Client: The target is an addiction module toxin of the HicA family.

Its sequence: MPKSLAISGKKLIQILGRCGFMVKRSSSSHFLLEHVDGRITTIPLHANRDLPKGTLKAILRDIKITNDQLQKLL

The starting antibody Fv, numbered sequentially along each chain: VH: EVQLVESGGALVQPGRSLRLSCAASGFTFRKDVMHWVRQAPGKGLEWVSGISESGRYTGYADSVKGRFTISRDNAKNSLYLQVNSLRAEDTALYYCVKQYHFYSGFSIKSAIFDYWGQGTLVTVSS VL: DIVMTQFPLSLPVTPGEPASISCRSSQSLQLSEDIYGLDWYLQKPGQSPQLLIYLNFVFFSGVPDRFSGSGSGTDFTLKISRVEAEDVGVYYCMQSVSGRTFGQGTRLEIK

This is the structural model for those sequences.
Amino acid sequence: MPKSLAISGKKLIQILGRCGFMVKRSSSSHFLLEHVDGRITTIPLHANRDLPKGTLKAILRDIKITNDQLQKLL
Amino acid sequence: EVQLVESGGALVQPGRSLRLSCAASGFTFRKDVMHWVRQAPGKGLEWVSGISESGRYTGYADSVKGRFTISRDNAKNSLYLQVNSLRAEDTALYYCVKQYHFYSGFSIKSAIFDYWGQGTLVTVSS
Amino acid sequence: DIVMTQFPLSLPVTPGEPASISCRSSQSLQLSEDIYGLDWYLQKPGQSPQLLIYLNFVFFSGVPDRFSGSGSGTDFTLKISRVEAEDVGVYYCMQSVSGRTFGQGTRLEIK
């Protein structure tokens, strides 16, 4: 099973929404999501394209979710 | 926990008036836009009225303009709907509804109803 | 005023099978690129409505992954990949682009 994840910003926003993150701010290409526990991240939304790996890694670090945890939420 | 508790619904004759109330808790009431949404028995949902955070701006559905007045008391965390000149078609369960609060600078105009009360029933019958 | 039309109005389904609910608006609901002012609510029997999906694609907290929202412009769809007994109720779409208008509702029932 490959460990690298490919996920779009749209799909990640959907997953995080179910986990209790709410959209609090939006620019033309970025969504700020915040959880009531204080976790915050910004996710680029680009036409169903997969997030750059470095961007995904930074987002997962912001929200304290491991790659394994994210894969279980797919 | 967000809670919205409506009261004031009753059985009344056409042409009469009622004052509906909603007690809010579990959030900073003064920071959130509030709404009334109604549902006639066995029917769908209809937006009735909305009021801005400070109470300065209000909006009404065409079906209730001139007869209904929305207001709020931020010191009491309370939302109100004065319903005058009631008609049979105003018979409905009236929901107190919270609009989701976006941070300032949010460029998207949207009204998202994230929490709803249990409703208070107004029956208008001769 | 933007008119919201839902179909079907009644949707009996067998548990475990997919369901699809359509919502059409009389005007575009586009707010910006890929963002639409279209929300979905579920009213379970005897309960108040609850938010499922907002801005067409964002799930509210606790919504199961079998739900999905799609569509653009004036045509939107809520899909349930495998219907469960707890999904019974009336589904409403709502627009908030110009005023606030609900669709007439789709009653999902287990047959």

Consultant: Every structure and binding effect we discuss is a computational prediction, not a measurement.

Client: Light S32, in CDR-L1, has no lasting contact with the target. Could you tell me whether S32->L tends to improve or spoil binding?

Consultant: It is predicted to do neither. Leucine only grazes target S27 and S28, small polar residues that probably offer it little hydrophobic surface. The starting design remains the template, the best so far on which each mutant is built.

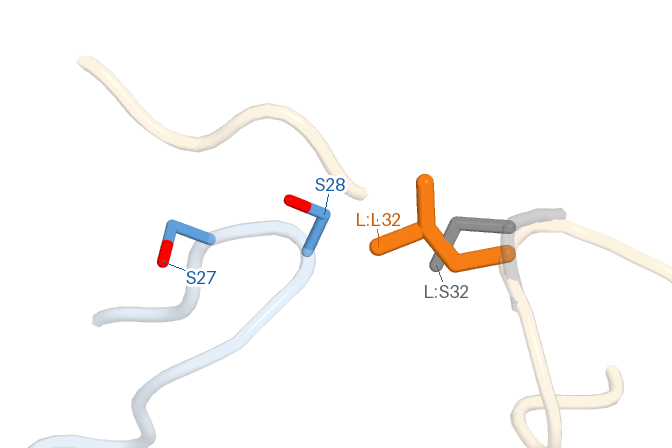
Light S32->L beside target S27 and S28, with the old side chain gray, the new one orange and target residues blue. These views use one predicted model apiece and draw its polar contacts as dashes; some don't hold up in repeat predictions, and the text doesn't count them.

Client: Light Y54, a framework residue, lies against target M22 and V23 and hydrogen-bonds to the V23 backbone. Is the binder improved by Y54->Q?

Consultant: It appears not; predicted binding worsens sharply. Glutamine makes no stable contact, and new contacts from heavy S107 and I108 do not compensate. Although it can form hydrogen bonds, it probably lacks the reach and flat surface of tyrosine.

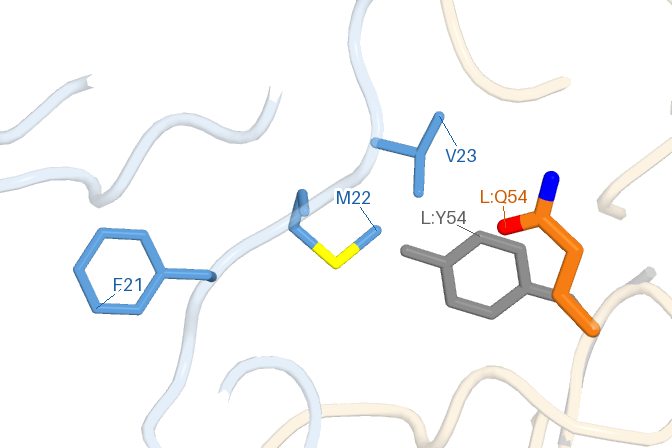
Light Y54->Q beside target F21, M22 and V23.

Client: Heavy Y100, in CDR-H3, also touches target M22 and V23 and bonds to the V23 backbone. Light F59, in CDR-L2, rests on target Q14 and R18. Does combining heavy Y100->V with light F59->N reduce binding?

Consultant: Yes, it reduces predicted binding. Valine keeps only target M22, asparagine keeps only target R18, and light V58 loses target V23. The smaller side chains seem to cover less surface, but neither substitution can be blamed separately.

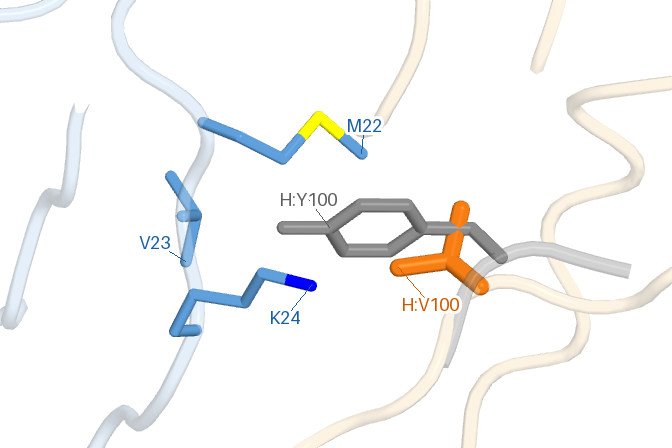
Heavy Y100->V beside target M22, V23 and K24.

Client: Light F57, in CDR-L2, nestles against target K10, I13 and Q14 on a helix and F31 on a strand, and its backbone bonds to Q14. Does the F57->T mutant hold on more tightly?

Consultant: Seemingly not; its modelled grip loosens greatly. No reliable bound arrangement emerges, so I cannot describe new contacts. A small, branched threonine presumably cannot span helix and strand as the ring does.

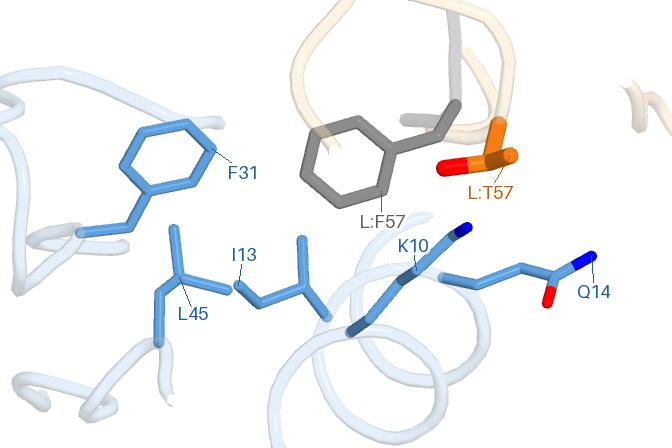
Light F57->T with target K10, I13, Q14, F31 and L45.

Client: Back to heavy Y100, with its packing on target M22 and V23 and its hydrogen bond. Does Y100->K alone render the binder less effective?

Consultant: Yes, less effective in the predictions. Lysine still bonds to the target V23 backbone, and heavy S107 gains a backbone bond with target S26, but the ring's packing is gone. A hydrogen bond alone seems insufficient here.

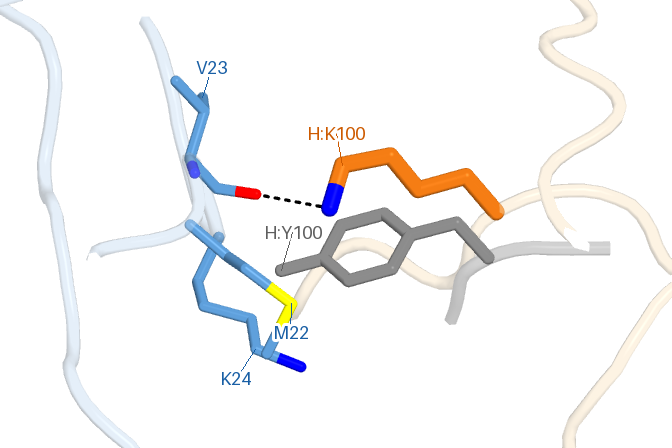
Heavy Y100->K beside target M22, V23 and K24.

Client: And where light F57 bridges the target's helix and strand, does F57->W tend to improve or spoil binding?

Consultant: It tends to improve computed binding, and this mutant becomes the template. Tryptophan preserves all of phenylalanine's contacts and also reaches target L45. Its larger ring system probably fills this largely nonpolar patch more completely.

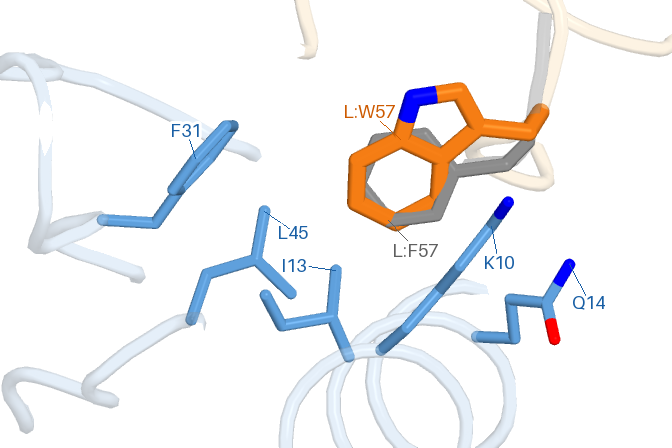
Light F57->W among target K10, I13, Q14, F31 and L45.

Client: Light F59 rests on target Q14 and R18, while light S61, in the same loop, skims target G17 through G20. Is the binder improved by F59->Y with S61->R?

Consultant: It appears so in the predictions, and both join the template. Tyrosine keeps the same partners, and arginine only brushes target G17, R18 and G20. Backbone hydrogen bonds appear elsewhere, from light V63 and F67 to target R18 and from heavy S104 to target R25. The interface may settle more snugly, though neither substitution can take the credit alone.

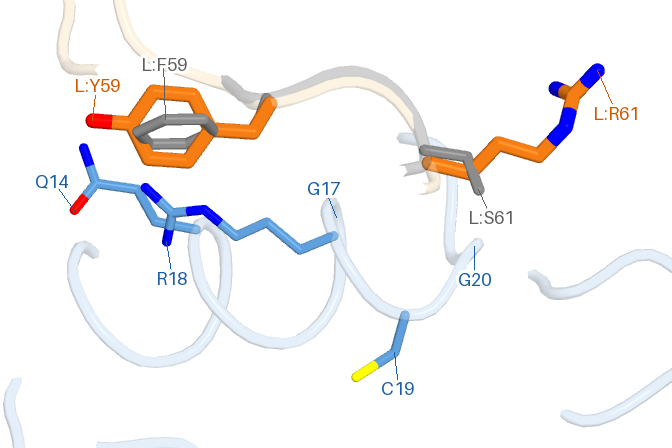
Light F59->Y and S61->R beside target Q14, G17, R18, C19 and G20.

Client: Light Y54 touches target M22 and V23 and bonds to the V23 backbone. Does Y54->F, which removes only the hydroxyl, reduce binding?

Consultant: Yes, predicted binding falls steeply. Phenylalanine holds no steady contact despite its ring, and contacts shift around heavy Y100, heavy Y103 and light D34. The hydroxyl's hydrogen bond likely anchors the ring against the target strand.

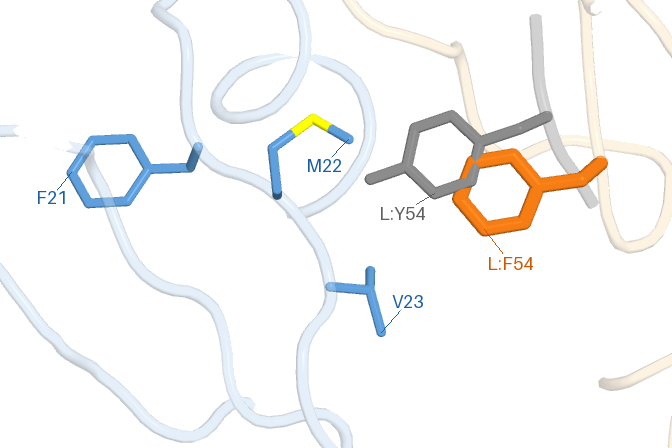
Light Y54->F beside target F21, M22 and V23.

Client: Suppose light Y54->D replaces that same tyrosine, while light Y59->L replaces the ring on target Q14 and R18. Does this mutant hold on more tightly?

Consultant: Seemingly not; its expected grip is far looser, and it has no dependable placement on the target. Aspartate is probably too short to stand in for light Y54, which could explain the drop, but leucine's share is unknown.

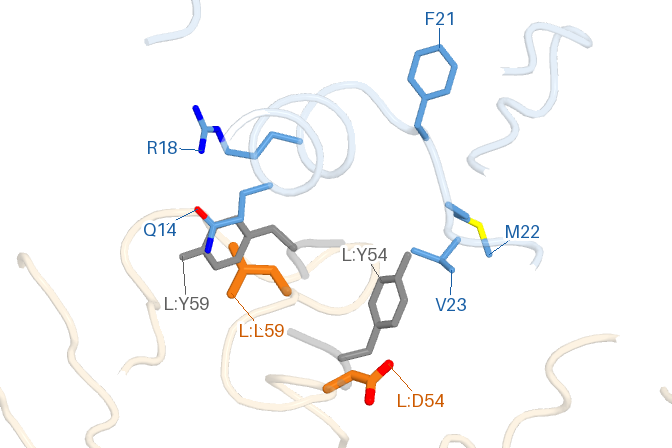
Light Y54->D and Y59->L with target Q14, R18, F21, M22 and V23.

Client: In the current template, heavy Y100 lies against target M22 and K24 and bonds to the V23 backbone. Does Y100->H render the binder less effective?

Consultant: No, it is predicted to be more effective, and it becomes the template. Histidine keeps the same packing and bond, while heavy Y103 loses contact with target R25. A more compact polar ring may fit more comfortably, but the contacts do not explain the gain.

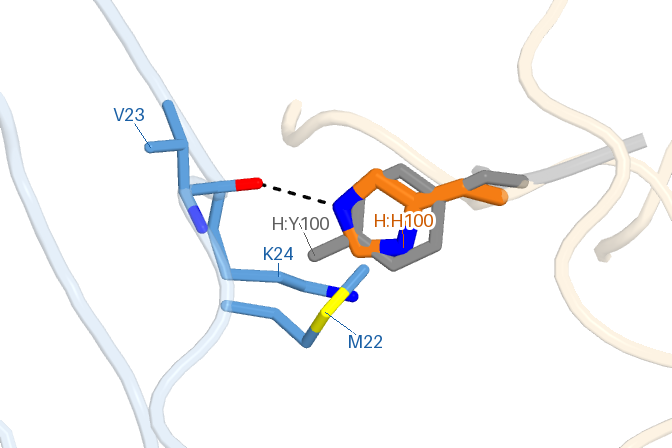
Heavy Y100->H beside target M22, V23 and K24.

Client: Light Y54 still has its packing on target M22 and V23 and its backbone partner. Could you tell me whether Y54->I tends to improve or spoil binding?

Consultant: It spoils modelled binding badly. Isoleucine finds no lasting contact, and light G62 loses its backbone bond with target R18, despite gains elsewhere at target S26 and S28. Hydrophobic bulk apparently cannot replace a ring tipped with a hydroxyl.

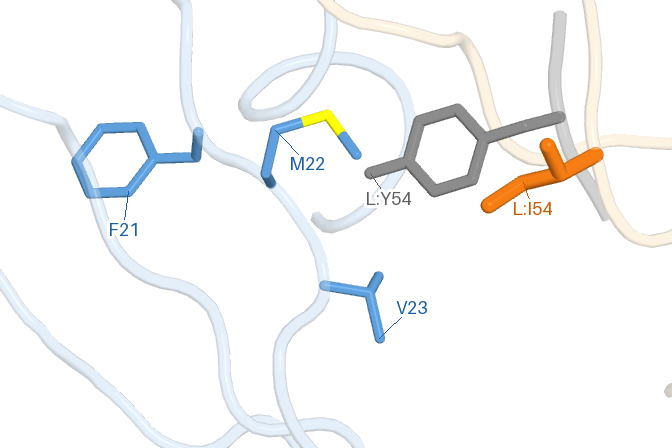
Light Y54->I beside target F21, M22 and V23.

Client: Heavy F106, in CDR-H3, leans on target R25 and S26. Is the binder improved by F106->T?

Consultant: It appears not; predicted binding hardly changes, so the template stays. Threonine loses those contacts, and some hydrogen bonds to target K24 and E34 disappear. However, heavy F102 picks up target R25 and S26, and heavy Y103 also reaches R25, so neighboring rings may compensate.

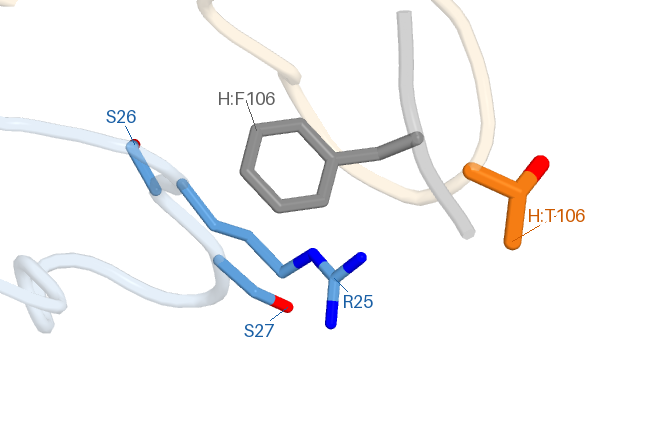
Heavy F106->T beside target R25, S26 and S27.

Client: Heavy H100 touches target M22 and K24 and bonds to V23, while the backbone of heavy S104 bonds to target R25. Does H100->F with S104->A reduce binding?

Consultant: No, computed binding holds, and the template is unchanged. Phenylalanine covers target M22, V23 and K24 without the hydrogen bond, and alanine merely grazes target S26. Ring packing may matter more than that bond at heavy 100, though the paired substitution leaves this uncertain.

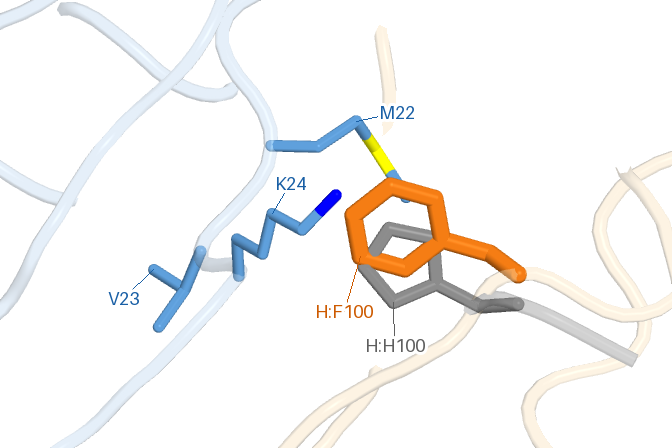
Heavy H100->F beside target M22, V23 and K24.

Client: Heavy F102, in CDR-H3, sits on target V23 and K24. Does the F102->W mutant hold on more tightly?

Consultant: Seemingly not; its predicted grip stays similar, and it is not carried forward. Tryptophan extends to target R25, and heavy S107 and I108 gain hydrogen bonds with target S26. Such polar contacts may do little more than replace bonds to water.

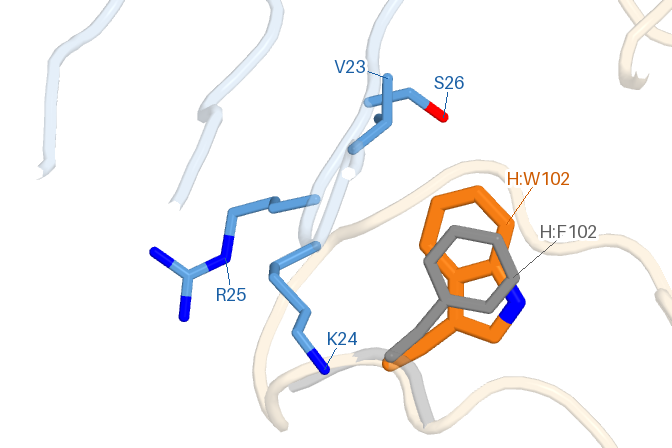
Heavy F102->W beside target V23, K24, R25 and S26.

Client: Light D34, in CDR-L1, touches target L45. Does D34->N render the binder less effective?

Consultant: No; it is modelled as about equally effective, and the template keeps aspartate. Asparagine touches target F31 as well as L45. The two side chains are similar in size, which suggests that the negative charge matters little here.

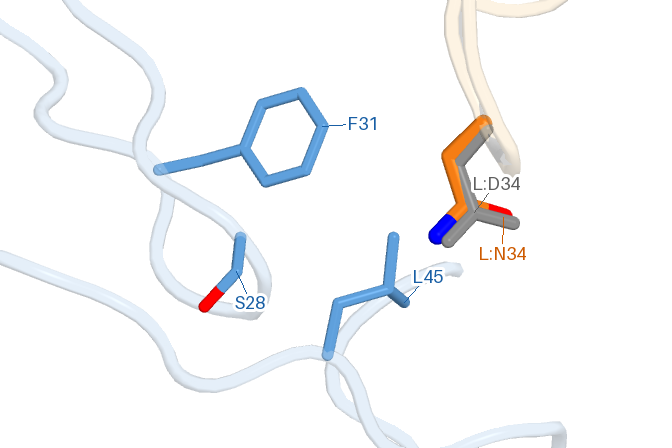
Light D34->N beside target S28, F31 and L45.

Client: Returning to heavy F106 on target R25 and S26, does F106->V tend to improve or spoil binding?

Consultant: It seems to do neither in the predictions. Like threonine, valine makes no stable contact, while heavy F102 and Y103 take up the vacated target residues. This ring again looks dispensable.

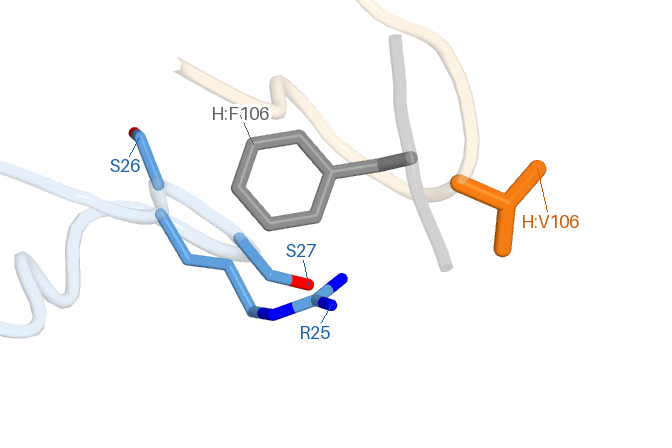
Heavy F106->V beside target R25, S26 and S27.

Client: Which design comes out best overall?

Consultant: The template carrying heavy Y100->H and light F57->W, F59->Y and S61->R. It is predicted to bind far better than the starting design, with a confidently modelled interface.

Its sequence: VH: EVQLVESGGALVQPGRSLRLSCAASGFTFRKDVMHWVRQAPGKGLEWVSGISESGRYTGYADSVKGRFTISRDNAKNSLYLQVNSLRAEDTALYYCVKQHHFYSGFSIKSAIFDYWGQGTLVTVSS VL: DIVMTQFPLSLPVTPGEPASISCRSSQSLQLSEDIYGLDWYLQKPGQSPQLLIYLNWVYFRGVPDRFSGSGSGTDFTLKISRVEAEDVGVYYCMQSVSGRTFGQGTRLEIK

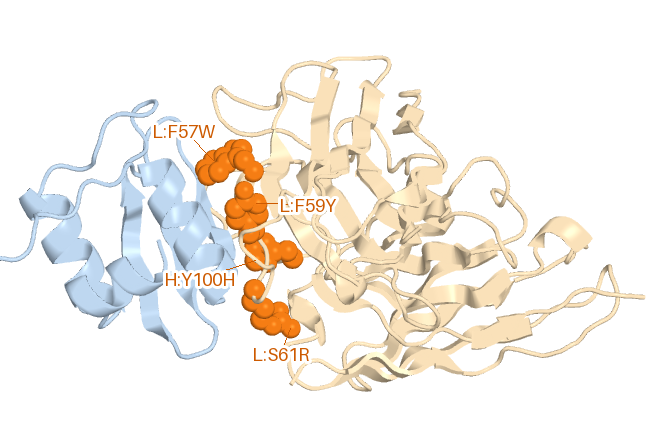
The whole final complex, with the target pale blue, the binder pale orange and side chains that differ from the start as orange spheres.

Client: What does this target want from a binder?

Consultant: The predictions favor aromatic side chains on two neighboring surfaces. On the target strand around M22 to K24, they favor tyrosine at light 54, apparently for both its ring and its hydroxyl, and a ring at heavy 100, where histidine beats tyrosine. Heavy H101 through S104 extend that hold through packing and backbone hydrogen bonds.

Between the target's helix and strand, they favor a large aromatic at light 57, with tryptophan the best of those tried. Near target Q14 to G20, they favor light Y59 and R61 as a pair. Light 32 and 34 and heavy 102 and 106 tolerate the substitutions tried without benefit, so extra contacts alone promise little. The predictions argue against replacing light Y54, even with phenylalanine, shrinking light 57, or giving up the ring at heavy 100.